# Side-chain substitutions in a minibinder against a GIY-YIG domain-containing protein

The target was a GIY-YIG domain-containing protein from Gammaproteobacteria, possibly a single domain of it. Its site was largely helical, joining residues near the N-terminus to a stretch near the C-terminus.

Target sequence: MSKFEELSSLLEAYGQETEHARKAFPVNSIECLDSVPDSQGVYWIETTMPISKVREAISELNGKEKKLRVKPPIGTSLITQVEAEPIVIYSGTENNLNSRLKQHLFNLGSKKTAKLGCIISQPPFDSYEWFVSYAEIDSYELRYAVEAWWRLNMGWPQFCLR

Starting 90-residue minibinder: MSEAKKTRKERTIERLEAILREAGPDARIVLPLLGDNVLVAYLEDGELHFRKMKKEEAKPGKEVRLSSDDLRDFFRAVALKGRSFEEVEQ

Modelled complex:
Amino acid sequence: MSKFEELSSLLEAYGQETEHARKAFPVNSIECLDSVPDSQGVYWIETTMPISKVREAISELNGKEKKLRVKPPIGTSLITQVEAEPIVIYSGTENNLNSRLKQHLFNLGSKKTAKLGCIISQPPFDSYEWFVSYAEIDSYELRYAVEAWWRLNMGWPQFCLR
Amino acid sequence: MSEAKKTRKERTIERLEAILREAGPDARIVLPLLGDNVLVAYLEDGELHFRKMKKEEAKPGKEVRLSSDDLRDFFRAVALKGRSFEEVEQ
């Protein structure tokens, strides 16, 4: 138990440091992602677009109803819409930050990939603001740790089903 | 007495102990930290222990790599510090 608490304290410090350093930048075209590295890490997608409209637009684009989390996992809180402010609608961890963000925001990659599947440079998405932030984490285990810490402490994004 | 449902932390500890126990007495899970250190998880007298050490000093005997599902479960439990639990998922 004390050992588990020690690990929790280390994770808390690392998670807080990651969040304190987190800086979002605007994205309106795929070229905006050119600066995102091919390395592993964690990432966040924010938008001013209403959640219900994002879901509808994704569903129409992909021909299948896009699901949202109805209830947060036990011990967490969902991130809900705040008028006119960007909110995090998706967060994750991946081996290649660049390609993963392109999958989410420009609908690249396999249809089987669990992604948002937007094309943010096209209507109706392009009528709203979109932002990305990321943190490079060169550790398979630690990037899952930071993903977990963030969702539990900052909030659970509604498009994150798992 | 009614059995209190296991917390997520308790289930995670039991899961890690089971993984290490099945892998054998020299088994360890190595969690890289920033810089030159790692966190090593292992069994001692049947109990789960963690030790922070430098990467060059942490010679793995039989390193066990957790699945992504186990990592998510483990770190979600680690991150729940101080939060109350009403019910543990089955």

All structures and outcomes here were computed, and experiments might show otherwise. Initially, the binder's third helix lay against target L7, Y144 and their neighbours, flanked by its strands and first helix. Each candidate was made from, and compared with, the best design so far, termed the baseline.

## L66I and F75I

Computed binding fell sharply with L66I and F75I. Binder loop residue L66 had only grazed target Y140, whereas F75, in the third helix, had rested on target E141, Y144 and A145. The candidate could not be placed reliably. Losing the broad aromatic ring was a plausible cause, though not an isolated one.

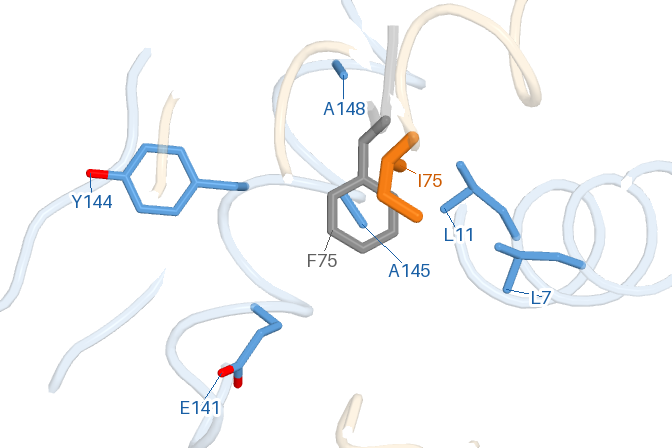
F75I overlaid on the earlier pose, with the old side chain gray, the new one orange and target residues, including E141, Y144 and A145, blue. Throughout, dashed lines are the polar contacts of just the one model drawn; the description keeps to bonds found in a majority of the models.

## R8I, P32N, L33W and F74Y

The candidate carrying R8I, P32N, L33W and F74Y ranked worse. In the binder's first strand, P32 had met target E141 and L33 had brushed target L142. Helical F74 had touched target L7, while R8 lacked a steady partner. No dependable pose emerged to show whether added bulk or polarity was responsible.

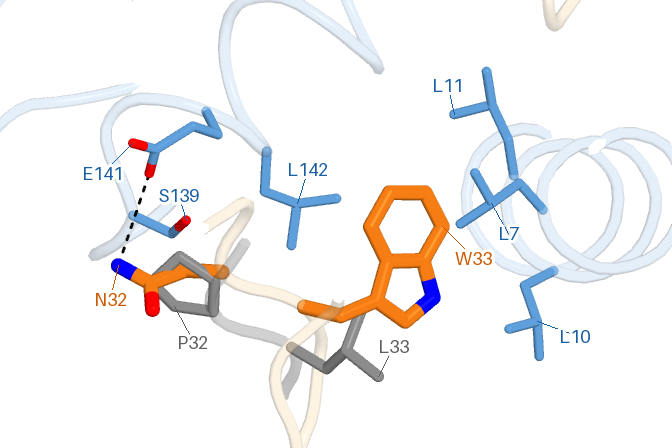
L33W and P32N, with target L11, E141 and L142.

## K9A, R65S, F75I and R76D

Together, K9A, R65S, F75I and R76D were strongly disfavored by the calculation. Besides removing the F75 ring, they shortened binder K9 and R65, which had lain against target F4 and Y140, and reversed the charge of R76, which had hydrogen-bonded to the target R162 backbone. The pose became uncertain, perhaps through accumulated packing losses.

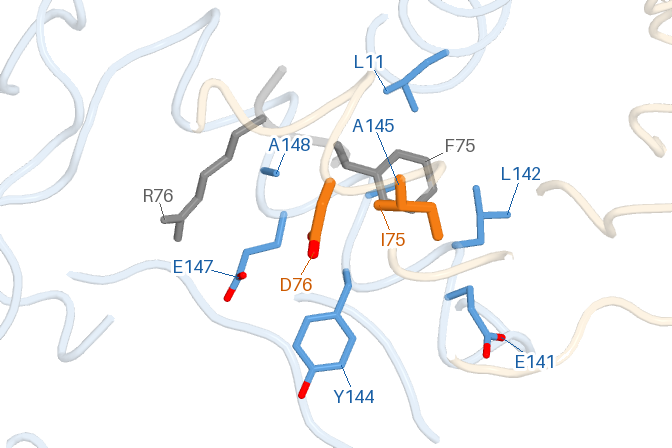
F75I and R76D, with target Y144, A145 and E147.

## S67I

S67I alone had a large positive predicted effect and entered the baseline. Serine in this binder loop had scarcely reached target Y140, but isoleucine packed against it, suggesting that the aromatic ring suited a hydrophobic partner. The pose also shifted: binder L31 and P32 gained target L142 and D138, while binder R65 and S68 lost their contacts with Y140.

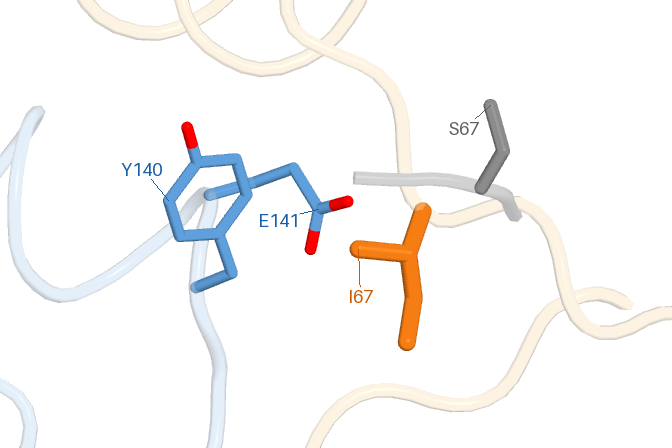
S67I beside target Y140 and E141, with the old binder overlaid on the new pose.

## E17D, L31N, V78F and A79M

Combining E17D, L31N, V78F and A79M drove computed binding far down. Binder E17 had formed a salt bridge with target K3, and L31 had covered target L142. In the third helix, V78 had fitted against target L7, S8 and L11, and A79 against target A145 and W149. Crowding there was conceivable, but no reliable structure confirmed it.

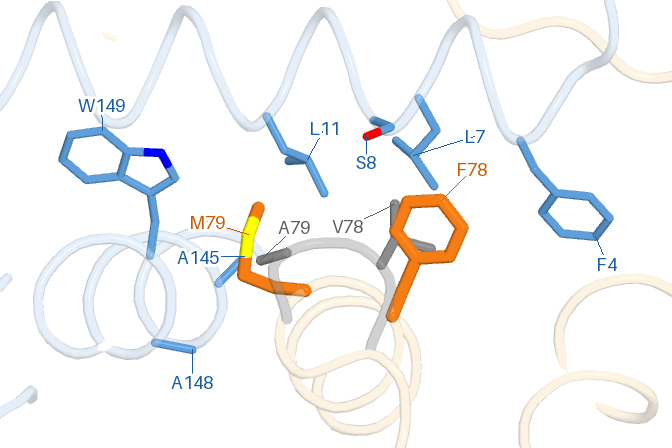
A79M and V78F, with target L7, L11, A145 and W149.

## K9R, N37D, V78L and G82E

The calculation favored K9R, N37D, V78L and G82E, and all were carried forward. Local contacts explained little. Binder L78 kept target L7 and L11 but lost S8, R9 loosened from target F4, D37 approached the like-charged target E17, and E82 had no steady partner. The benefit may have arisen elsewhere, as binder L39 and F50 gained target L7 and F4, and binder E47 formed a salt bridge with target K3.

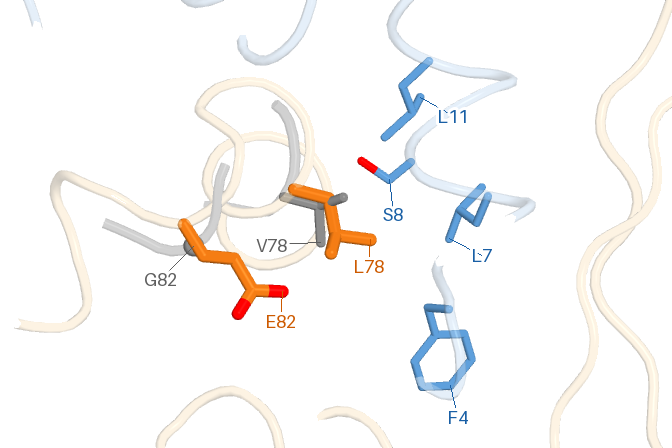
V78L and G82E, with target F4, L7, S8 and L11.

## K59E

On its own, K59E ranked far worse. Neither lysine nor glutamate at this position in the binder's second helix touched the target consistently, and binder A79 even gained packing on target W149. The contacts did not explain the result.

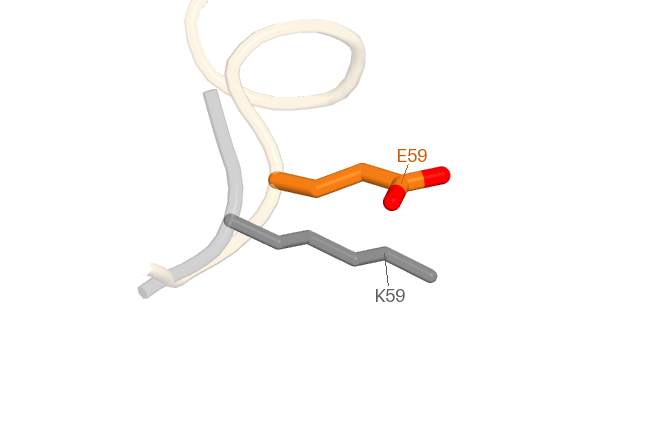
K59E, with no target residue near enough to draw.

## F74Y and S84F

The predicted effect of F74Y with S84F was strongly negative. Binder F74 had sat against target F4 and L7, while loop residue S84 had skimmed target I74. Burying a tyrosine hydroxyl among nonpolar groups can be costly, which would fit both F74Y candidates, but neither isolated that substitution or gave a trustworthy pose.

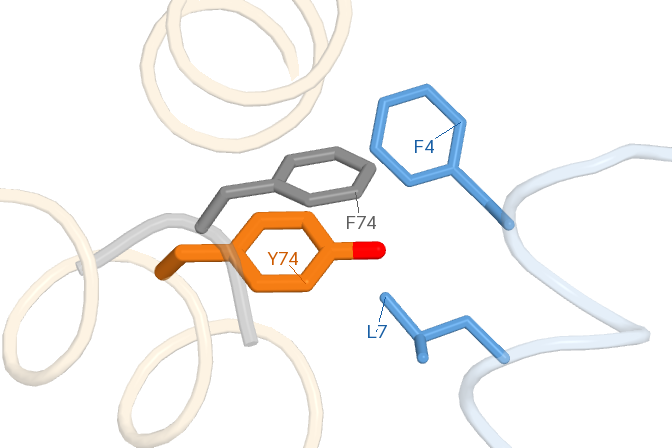
F74Y beside target F4 and L7.

## R9M, L71F, R76P and L80F

Computed binding dropped steeply with R9M, L71F, R76P and L80F. Binder L71 and L80 had contacted target E141 and A148, respectively, whereas R9 and R76 had made only glancing contacts. Proline may have disrupted the third helix, and the new rings may have crowded it, although the complex was not confidently modelled.

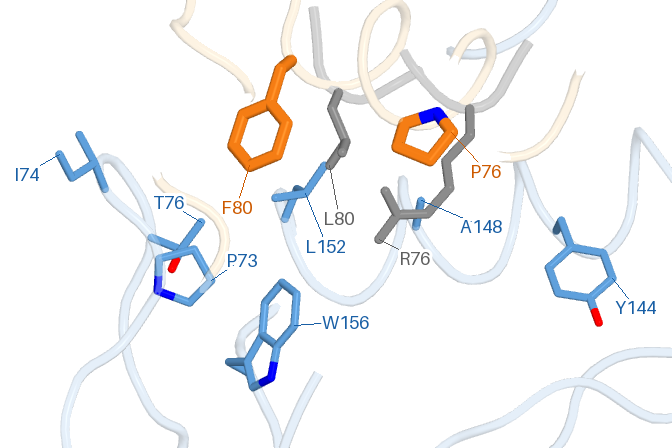
R76P and L80F, with target Y144, A148, L152 and W156.

## F50R, K52R, L71M and R83E

F50R, K52R, L71M and R83E were heavily disfavored by the calculation. In the binder's third strand, F50 had covered target F4 and L7, and K52 had met target L10. Binder L71 had adjoined target E141, with R83 just reaching target L152. Introducing charge at the nonpolar F4 and L7 patch was one possible reason that no clear pose remained.

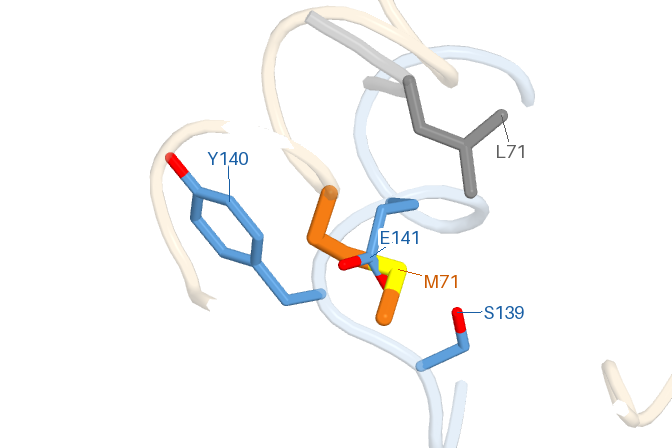
L71M overlaid on the earlier pose, near target S139, Y140 and E141.

## L31P, L66A, R76K and L78A

A much worse ranking followed L31P, L66A, R76K and L78A. Binder L31 had engaged target L142, and L78 target L7 and L11, while L66 and R76 had been marginal. Proline suits strands poorly and alanine offers little packing surface, so either could have contributed. The candidate's placement was unresolved.

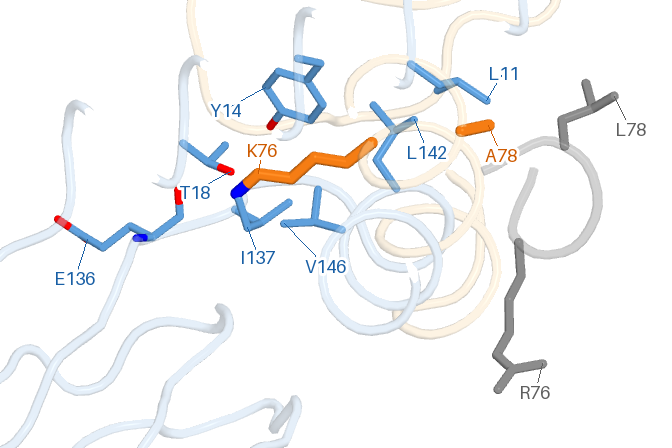
R76K and L78A overlaid on the earlier pose, with target L11, Y14 and L142.

## I13R and R76E

With I13R and R76E, computed binding went down substantially. Binder E76 gained packing on target L152 and a salt bridge with target R162, but position 13, in the first helix, lost target F4. The pose shifted, separating the binder's first strand from target L142, D138 and Y14. The new charge pair apparently could not repay those losses.

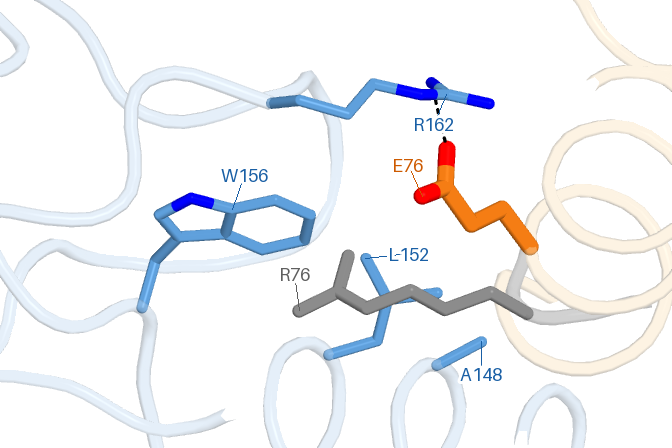
R76E near target L152, W156 and R162, with the old binder overlaid on the new pose.

## L34A, I67T, L71I and F74L

The set L34A, I67T, L71I and F74L had a large negative predicted effect. Binder L34 had packed against target Y14 and E17, I67 against target Y140, L71 against target E141, and F74 against target F4 and L7. Trimming or reshaping them all probably removed too much complementary surface, and no convincing pose was found.

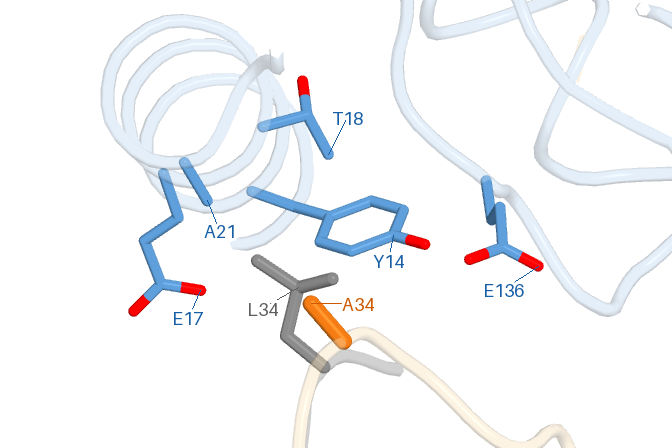
L34A overlaid on the earlier pose, near target Y14, E17 and T18.

## I67K

The single substitution I67K ranked far below the baseline. Lysine only grazed target Y140, where isoleucine had packed. Binder R65 reached Y140 in the shifted pose, but binder S68 lost its backbone hydrogen bond to target E141. Alongside serine and the confounded threonine result, this suggested that position 67 needed hydrophobic bulk rather than length.

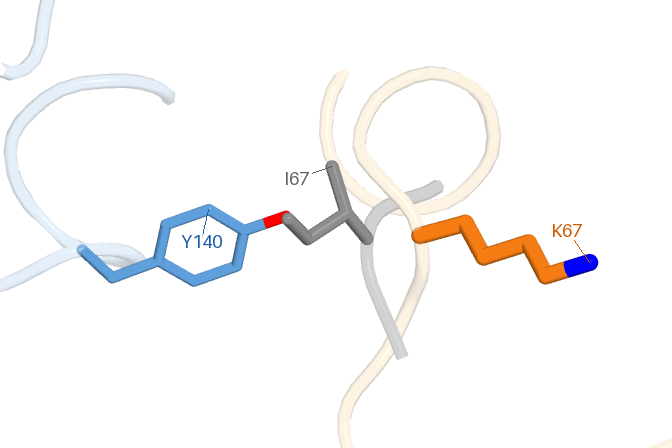
I67K beside target Y140, with the old binder overlaid on the new pose.

## R72G and L78I

Computed binding went up with R72G and L78I, which both joined the baseline. Binder I78 retained target L7 and L11 and added F4 and S8. Glycine surrendered the arginine's packing and its hydrogen bond to target Y140, but nearby binder D69 gained packing on Y140 and a hydrogen bond to target Y144. Either rearrangement could have supplied the benefit.

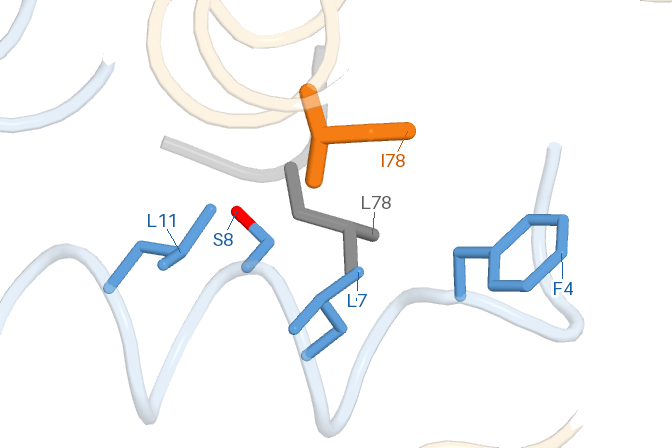
L78I among target F4, L7, S8 and L11.

## E86R

E86R left computed binding essentially unchanged and was not retained. Glutamate in this binder loop had leaned on target I74, whereas arginine found no steady partner, implying that this peripheral contact mattered little.

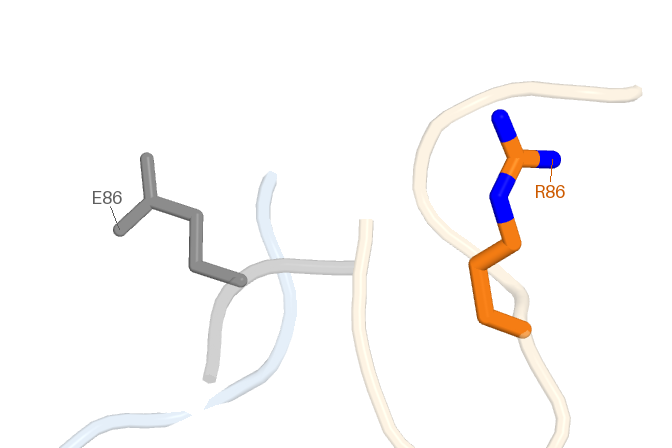
E86R, with the old binder overlaid on the new pose and no target residue near enough to draw.

## L31K, L71K, G72F and D73W

The calculation strongly disfavored L31K, L71K, G72F and D73W. Lysines replaced binder leucines that had rested on target L142 and E141, and large rings replaced third-helix residues that had lightly touched target Y144. Without a credible pose, the effects of charge and crowding could not be separated.

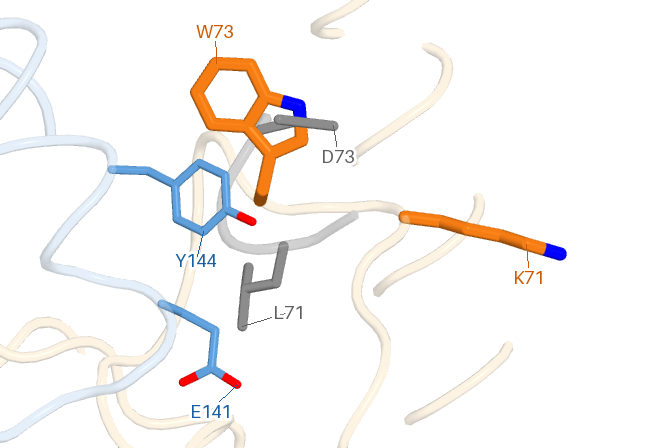
D73W and L71K overlaid on the earlier pose, near target E141 and Y144.

## The resulting design and the target's preferences

The best design overall carried K9R, N37D, S67I, R72G, V78I and G82E. It ranked far better than the start, and its interface was predicted with confidence.

Final sequence: MSEAKKTRRERTIERLEAILREAGPDARIVLPLLGDDVLVAYLEDGELHFRKMKKEEAKPGKEVRLISDDLGDFFRAIALKERSFEEVEQ

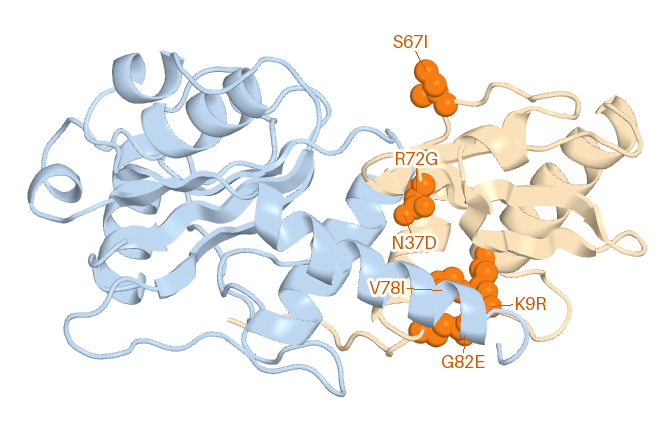
The final complex, with the target pale blue, the binder pale orange and side chains differing from the start as orange spheres.

The predictions favored broad hydrophobic packing, most clearly isoleucine at binder position 67 against target Y140. The target patch of F4, L7 and L11 was covered by aromatic binder F50, F74 and F75 and aliphatic I13 and I78, while binder leucines 31 and 39 met target L142, and 33 and 34 met target Y14. Around this core, binder E47, R76 and K81 paired with target K3, E147 and E12, and binder D69 hydrogen-bonded to target Y140 and Y144. These positions other than 67 were never varied singly, so their individual importance remained an inference.

The predictions disfavored lysine at binder position 67 and, for unexplained reasons, glutamate at 59. More tentatively, they argued against shrinking or charging the hydrophobic core, adding bulky rings to the third helix, placing proline in interface helices or strands, and trading distributed packing for a salt bridge.